The target was the mRNA interferase MazF from unclassified Candidatus Kentron.

Target sequence: MPSMTTQPGKSGTKKVDEKYHLMSFSNFLIILFRIFRESDYNFGDVVLVGFPVTDLQTVKKRPAVAISRKTYQQNRPDVISMAVTSRIRQPLATGEAMLKDWQVAGLARPSVLNPLIATLAQKRIVKVMGRLSVADMAVLDVLIQTIFGNSLHE

Starting minibinder sequence: DDEDDEEEKERFLEQLISFSDRLSRGDLSKEELRRYKDFFSRVIKKRGEEDLLSGLNYHFKQIL

Backbone model:
Amino acid sequence: MPSMTTQPGKSGTKKVDEKYHLMSFSNFLIILFRIFRESDYNFGDVVLVGFPVTDLQTVKKRPAVAISRKTYQQNRPDVISMAVTSRIRQPLATGEAMLKDWQVAGLARPSVLNPLIATLAQKRIVKVMGRLSVADMAVLDVLIQTIFGNSLHE
Amino acid sequence: DDEDDEEEKERFLEQLISFSDRLSRGDLSKEELRRYKDFFSRVIKKRGEEDLLSGLNYHFKQIL
């Protein structure tokens, strides 16, 4: 059984202070980030990811698609993402796929899904830019099935 | 005003990313800590988040 928290013997002053004083600074910063971002995101959402640049103390930002589920993300500090690039090759490289409705997804230029898949800290997502269209969601589904093996389709 | 709030939110999150990274590496002077604290405090206070402001002040006090 959890015991009662350290009780009133300490100071007995303000109620407002206890919640955020009882956690580490790191955890407090995570909470700040979640509160100010305000957005949840799911598989198929286009997110803007911030990357601190070593020794320059600046933040570069790049779009990516969330490819993990919201329920996975809600219980973890991370997200699994696939890169998006406006650098379009002819022909597309193996594993790349064209996004048809890039404007609706919140992207500024014609773009492709790039099979550069990474696990990223959720605190690096600065905002949700938009969501893949139904058609582009289907493209993402096919791409994932193409890239990852499964024991049933050998 | 809504546009300004979104820009400020984006800046806040960017500064949080930078601050968290530098804090984890011990790469912050006391002057820099004060500048981050002042910026975060101003934004949190503007949004009326008194519990968060109290928490922010508490945690910065431990390292300043």

All structures and effects on binding described here were computed by a prediction model, not measured in the laboratory.

## Mutant 1

Predicted affinity fell sharply with L16M/Y58Q/H59Y, and the mutant could not be placed reliably. In the starting binder, L16 lay against target L32 and F33, and Y58 against target H21. Binder H59 hydrogen-bonded to the backbone of target Y20 and M23, an arrangement that the longer tyrosine may have been unable to reproduce.

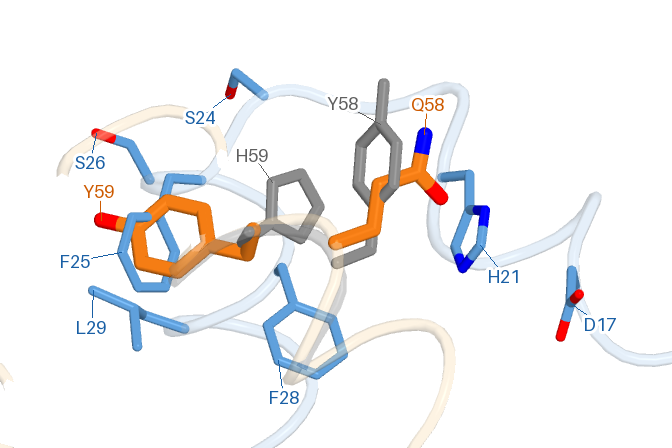
H59Y and Y58Q overlaid on the earlier pose near target H21, F25 and F28, with old side chains gray, new ones orange and target residues blue. The close-ups each come from a single predicted structure, whose polar contacts are dashed; a bond that most other predictions lack is treated as absent in the text.

## Mutant 2

The verdict on L52E/I63G was greatly reduced predicted binding, with no dependable pose. Both mutations removed hydrophobic side chains from the binder's third helix. Glutamate probably suited the surface of target Y20, L32 and I35 poorly, while glycine left nothing to cover target F25.

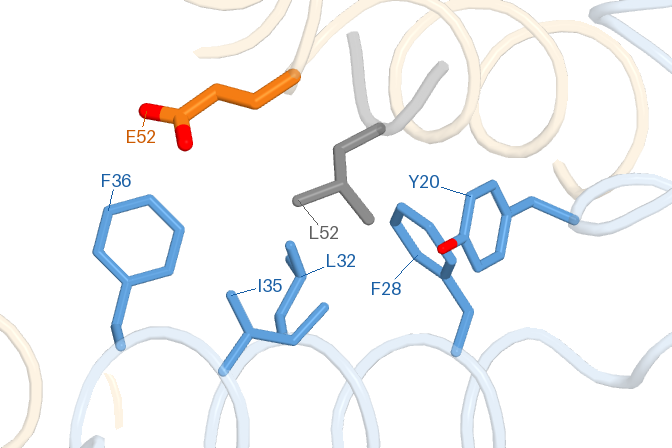
L52E overlaid on the earlier pose near target Y20, L32 and I35.

## Mutant 3

For predicted binding, F12Y/F19K was very harmful, leaving the pose uncertain. On the binder's first helix, F12 had rested on target F36, and F19 on target F25 and L29. Adding a hydroxyl and a charge at these nonpolar contacts plausibly made them costlier to bury.

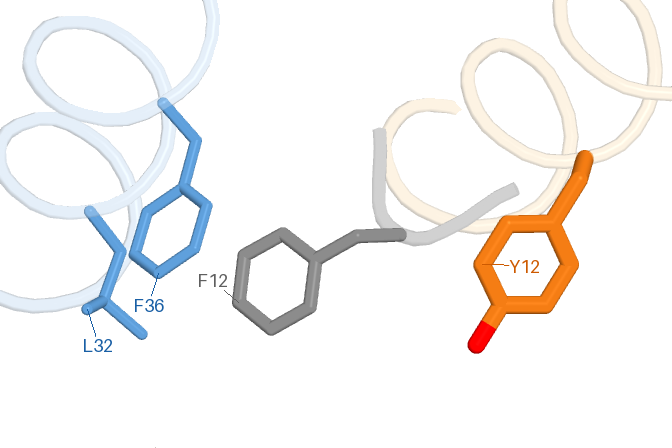
F12Y overlaid on the earlier pose near target L32 and F36.

## Mutant 4

With E10I/I17M in place, the target was predicted to be engaged better than by the starting design, and this mutant became the baseline. Binder I10 gave up the glutamate's salt bridges to target K61 and K127. Binder M17 kept the contacts with target F33, P52 and R124 and also reached G50, perhaps through its longer, more flexible side chain. Nearby, binder D21 gained salt bridges to target K123 and R124, and binder S18 a hydrogen bond to the backbone of target L56. Neither mutation could be credited alone.

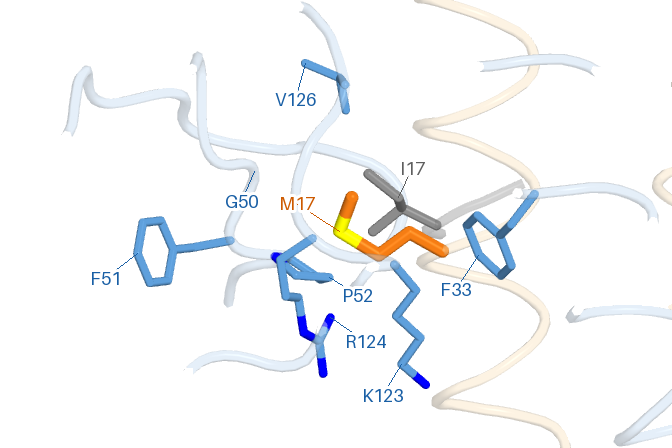
I17M among target F33, G50, P52 and R124.

## Mutant 5

I44Y/F60I appeared strongly unfavorable to modelled binding and yielded no trustworthy pose. Binder I44, on the second helix, had contacted target F36, and binder F60 target F25. Tyrosine may have been too bulky at the first site, or isoleucine a poor substitute for the ring at the second.

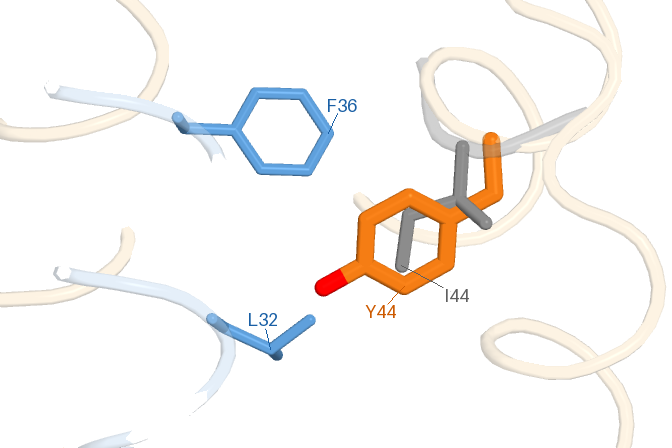
I44Y overlaid on the earlier pose near target L32 and F36.

## Mutant 6

Computed affinity dropped steeply with E14S/S54E/H59F, and the binder's placement was unresolved. Serine could not retain binder E14's salt bridge to target K61, and phenylalanine could not form binder H59's side-chain hydrogen bonds. Binder S54, previously hydrogen-bonded to target H21, became an acid near target D17, possibly adding repulsion.

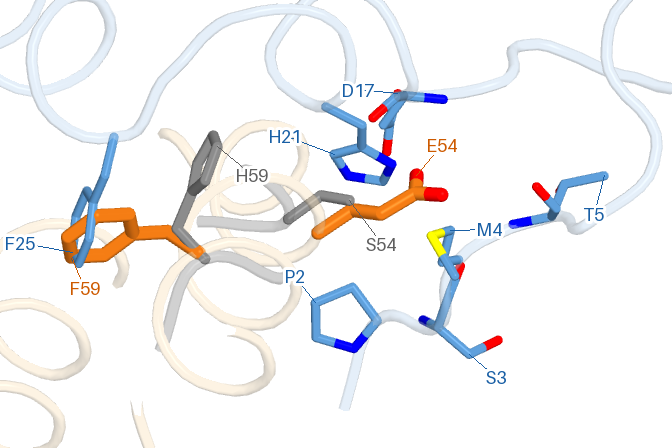
H59F and S54E overlaid on the earlier pose near target D17, H21 and F25.

## Mutant 7

The prediction for K9H/E14K/F60I was much weaker binding, in a shifted pose. Binder H9 lost the lysine's salt bridge to target E38, and the charge reversal at binder position 14 abolished the one to target K61. Binder I60 still met target F25, so the lost charge pairs offered a likely, though unisolated, explanation.

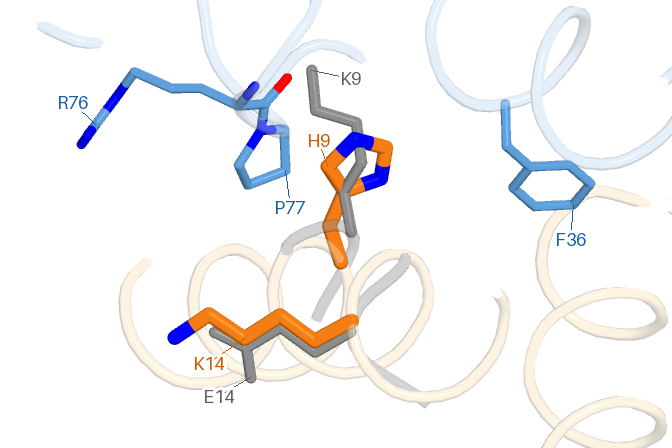
K9H and E14K near target F36, R76 and P77, with the old binder overlaid on the new pose.

## Mutant 8

For predicted binding, K9R/R22Q/R47K was beneficial, and it was carried into the baseline. Binder R9 preserved the salt bridge to target E38 and added hydrogen bonds to the backbone of target F36 and R37, as arginine's broad guanidinium group allows. Binder Q22 still lay against target L56, while binder K47 kept its contact with target F36 but lost its pairing with E38. The new hydrogen bonds were a plausible source of the gain.

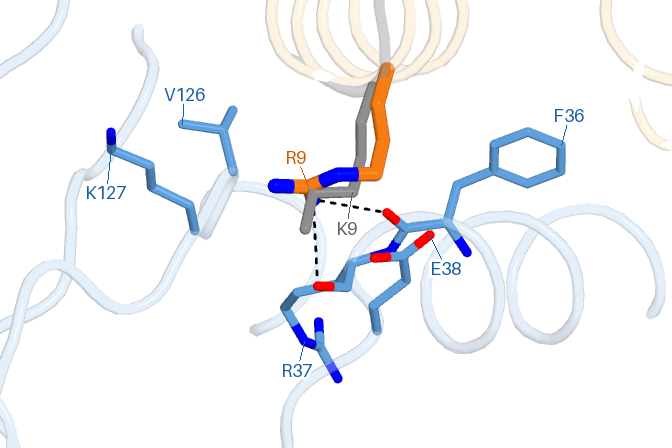
K9R beside target F36, R37 and E38.

## Mutant 9

Carrying L13V/I44E/L56I, the binder was predicted to engage the target less well than the baseline. Its shorter V13 touched target F36 and R37 but no longer F33 or V126, and its E44 lost contact with target F36. Binder I56 remained on target F28. Thinner hydrophobic packing probably contributed to the decline.

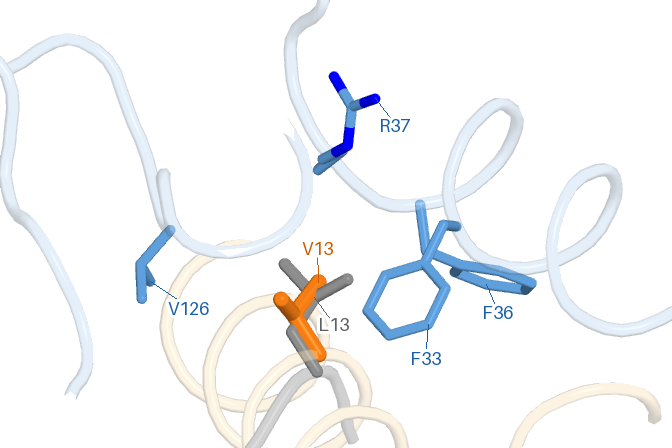
L13V near target F33, F36, R37 and V126.

## Mutant 10

Q22R/D51R/S54R seemed inconsequential for predicted binding and was not retained. Binder R51 removed a like-charge approach to target D17, and binder R54 formed a salt bridge with that aspartate, at the expense of the serine's hydrogen bonding to target H21. Binder R22 stayed against target L56. Gains and losses may have cancelled.

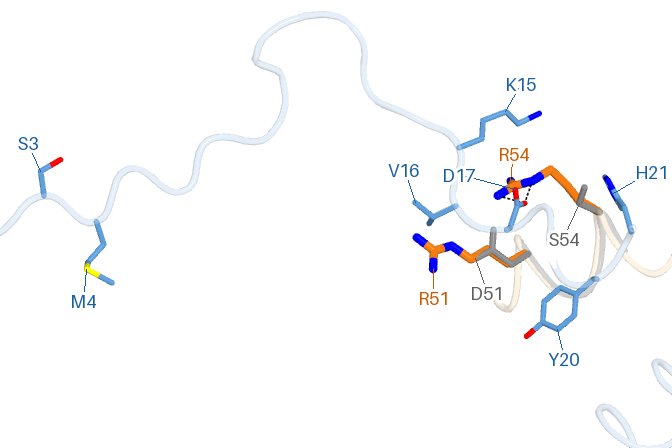
D51R and S54R near target D17, Y20 and H21.

## Mutant 11

Predicted affinity rose with S24E/D51R/S54R, which became the baseline. Binder R54 again paired with target D17, and binder R51 rested on target Y20. Where binder S24 had made no persistent contact, E24 formed a salt bridge to target K123. Comparison with mutant 10 pointed to this bridge, although Q22R might have masked a benefit of the two shared arginines there.

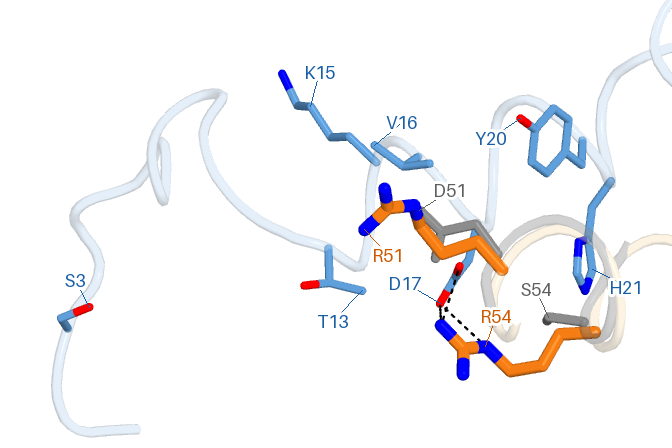
D51R and S54R beside target D17, Y20 and H21.

## Mutant 12

The computed verdict on R9G/S20D/I63E was severely reduced binding, without a credible pose. Glycine removed the binder side chain that held target F36, R37 and E38. Binder S20 had touched target F33 and hydrogen-bonded to target K123, and binder I63 had covered target F25, so both new acids probably faced aromatic rings.

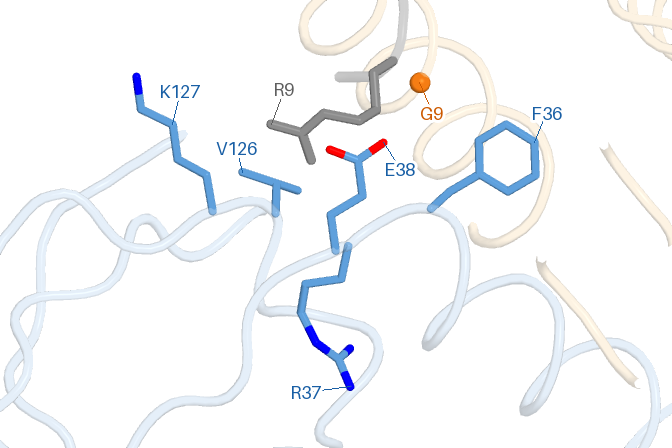
R9G overlaid on the earlier pose near target F36, R37 and E38.

## Mutant 13

R9K/L16Q/Q22K did substantial harm to predicted binding. Binder K9 kept the salt bridge to target E38 but lost the hydrogen bond to target R37's backbone. The polar binder Q16 hydrogen-bonded to target R37 but left L32, and binder K22 only grazed target D55 and Q57. Binder L13 and M17 both lost target F33, suggesting a loosened hydrophobic center.

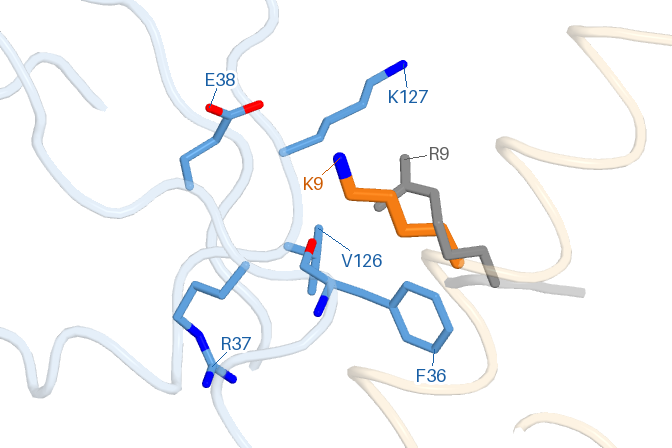
R9K beside target F36, R37 and E38.

## Mutant 14

With F19I/L23Y/R25V in place, modelled engagement was far poorer than the baseline's, and the pose moved. None of the new residues held a lasting target contact. Binder F19 and L23 had both covered target F25, whereas binder R25 had only brushed target L56, so altered shape at the first two positions was the likelier cause.

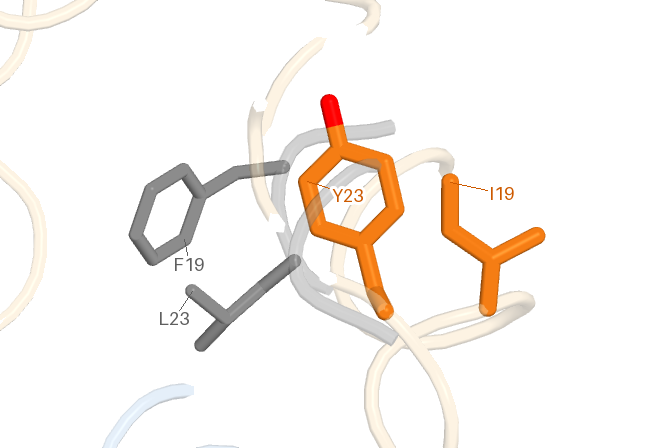
L23Y and F19I, with the old binder overlaid on the new pose and no target residue near enough to draw.

## Mutant 15

D4A/E49K/R51P appeared unfavorable to predicted binding. Binder position 4 stayed clear of the target, the loop residue K49 gained contact with target I35, and binder P51 still met target Y20. The contacts did not explain the decline, although proline may have strained the third helix.

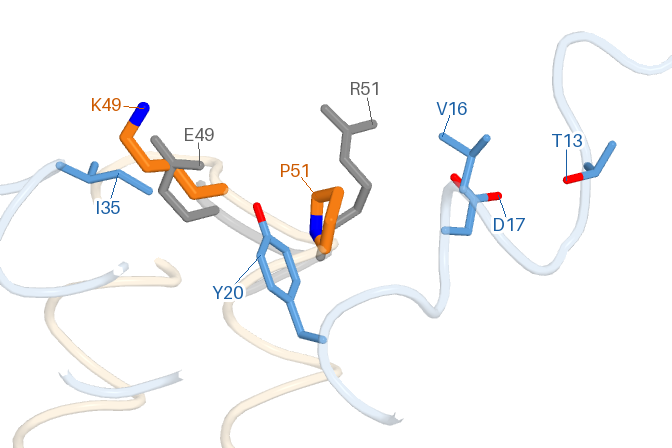
R51P and E49K near target D17, Y20 and I35.

## Mutant 16

Computed affinity was far lower for E6D/F60K, whose pose was unreliable. Binder E6 had scarcely reached target K127, so shortening it probably mattered less than replacing binder F60's ring with a charge beside target F25.

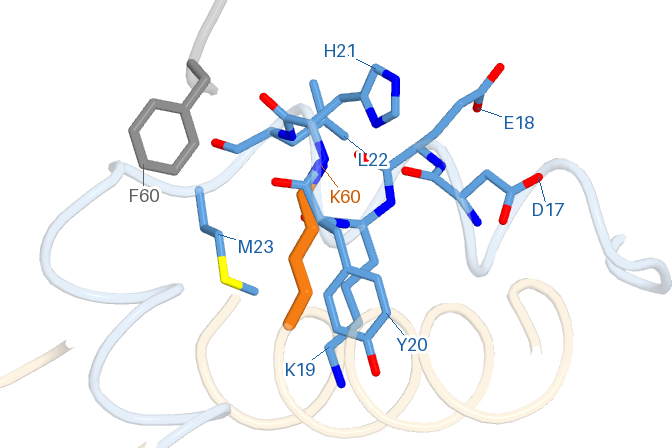
F60K overlaid on the earlier pose near target Y20, H21 and M23.

## Mutant 17

The verdict on L13D/F19L/R25I was a large predicted loss of binding, with no convincing placement. Aspartate put a charge where binder L13 had met target F33, F36 and V126, probably a costly exchange. Leucine also removed binder F19's ring from target F25 and L29, while binder position 25 was peripheral.

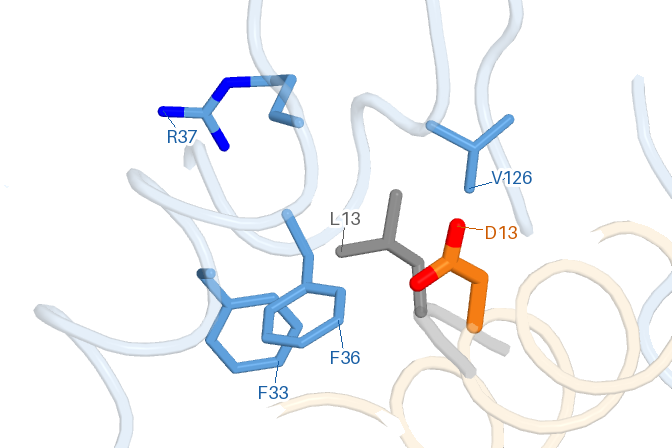
L13D overlaid on the earlier pose near target F33, F36 and V126.

## Mutant 18

For modelled binding, E24D/G55E/F60Y was highly detrimental. The shorter binder D24 lost the salt bridge to target K123. Binder E55 brought a charge against target F28, and binder Y60 stayed on target F25. Binder I44 and L52 lost target F36 and Y20, respectively, suggesting a disturbance beyond the mutated sites.

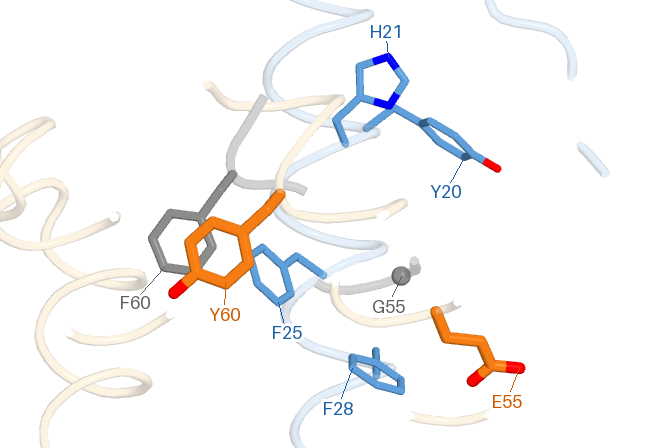
G55E and F60Y near target Y20, H21, F25 and F28.

## What the predictions favored

The best design was mutant 11, combining E10I/I17M, K9R/R22Q/R47K and S24E/D51R/S54R. It had a confidently modelled interface and was predicted to bind far better than the starting design.

Final sequence: DDEDDEEERIRFLEQLMSFSDQLERGDLSKEELRRYKDFFSRVIKKKGEERLLRGLNYHFKQIL

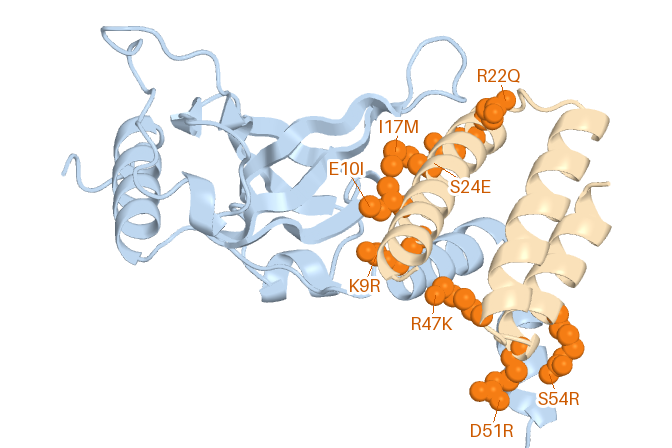
The final complex, with the target pale blue, the binder pale orange and side chains that differ from the start as orange spheres.

Because mutations were always combined, individual preferences remained inferences. The predictions favored a closely fitted hydrophobic core: binder F12, L13, L16, M17 and I44 over target L32, F33 and F36; binder F19, L23, F60 and I63 around target F25; and binder L52 and L56 at target F28. They also favored keeping binder H59, whose ring both packed and hydrogen-bonded to the target backbone.

Around this core they favored complementary charges, with arginine at binder positions 9 and 54 facing target E38 and D17, and the binder acids E14, D21 and E24 facing target K61, K123 and R124. Not every salt bridge was needed, since those of binder E10 and R47 were lost in improved mutants. The changes to avoid, on these predictions, were charged or polar residues in the core, replacement of binder F19, H59 or F60 even by similar residues, and shortening of binder R9, L13 or E24.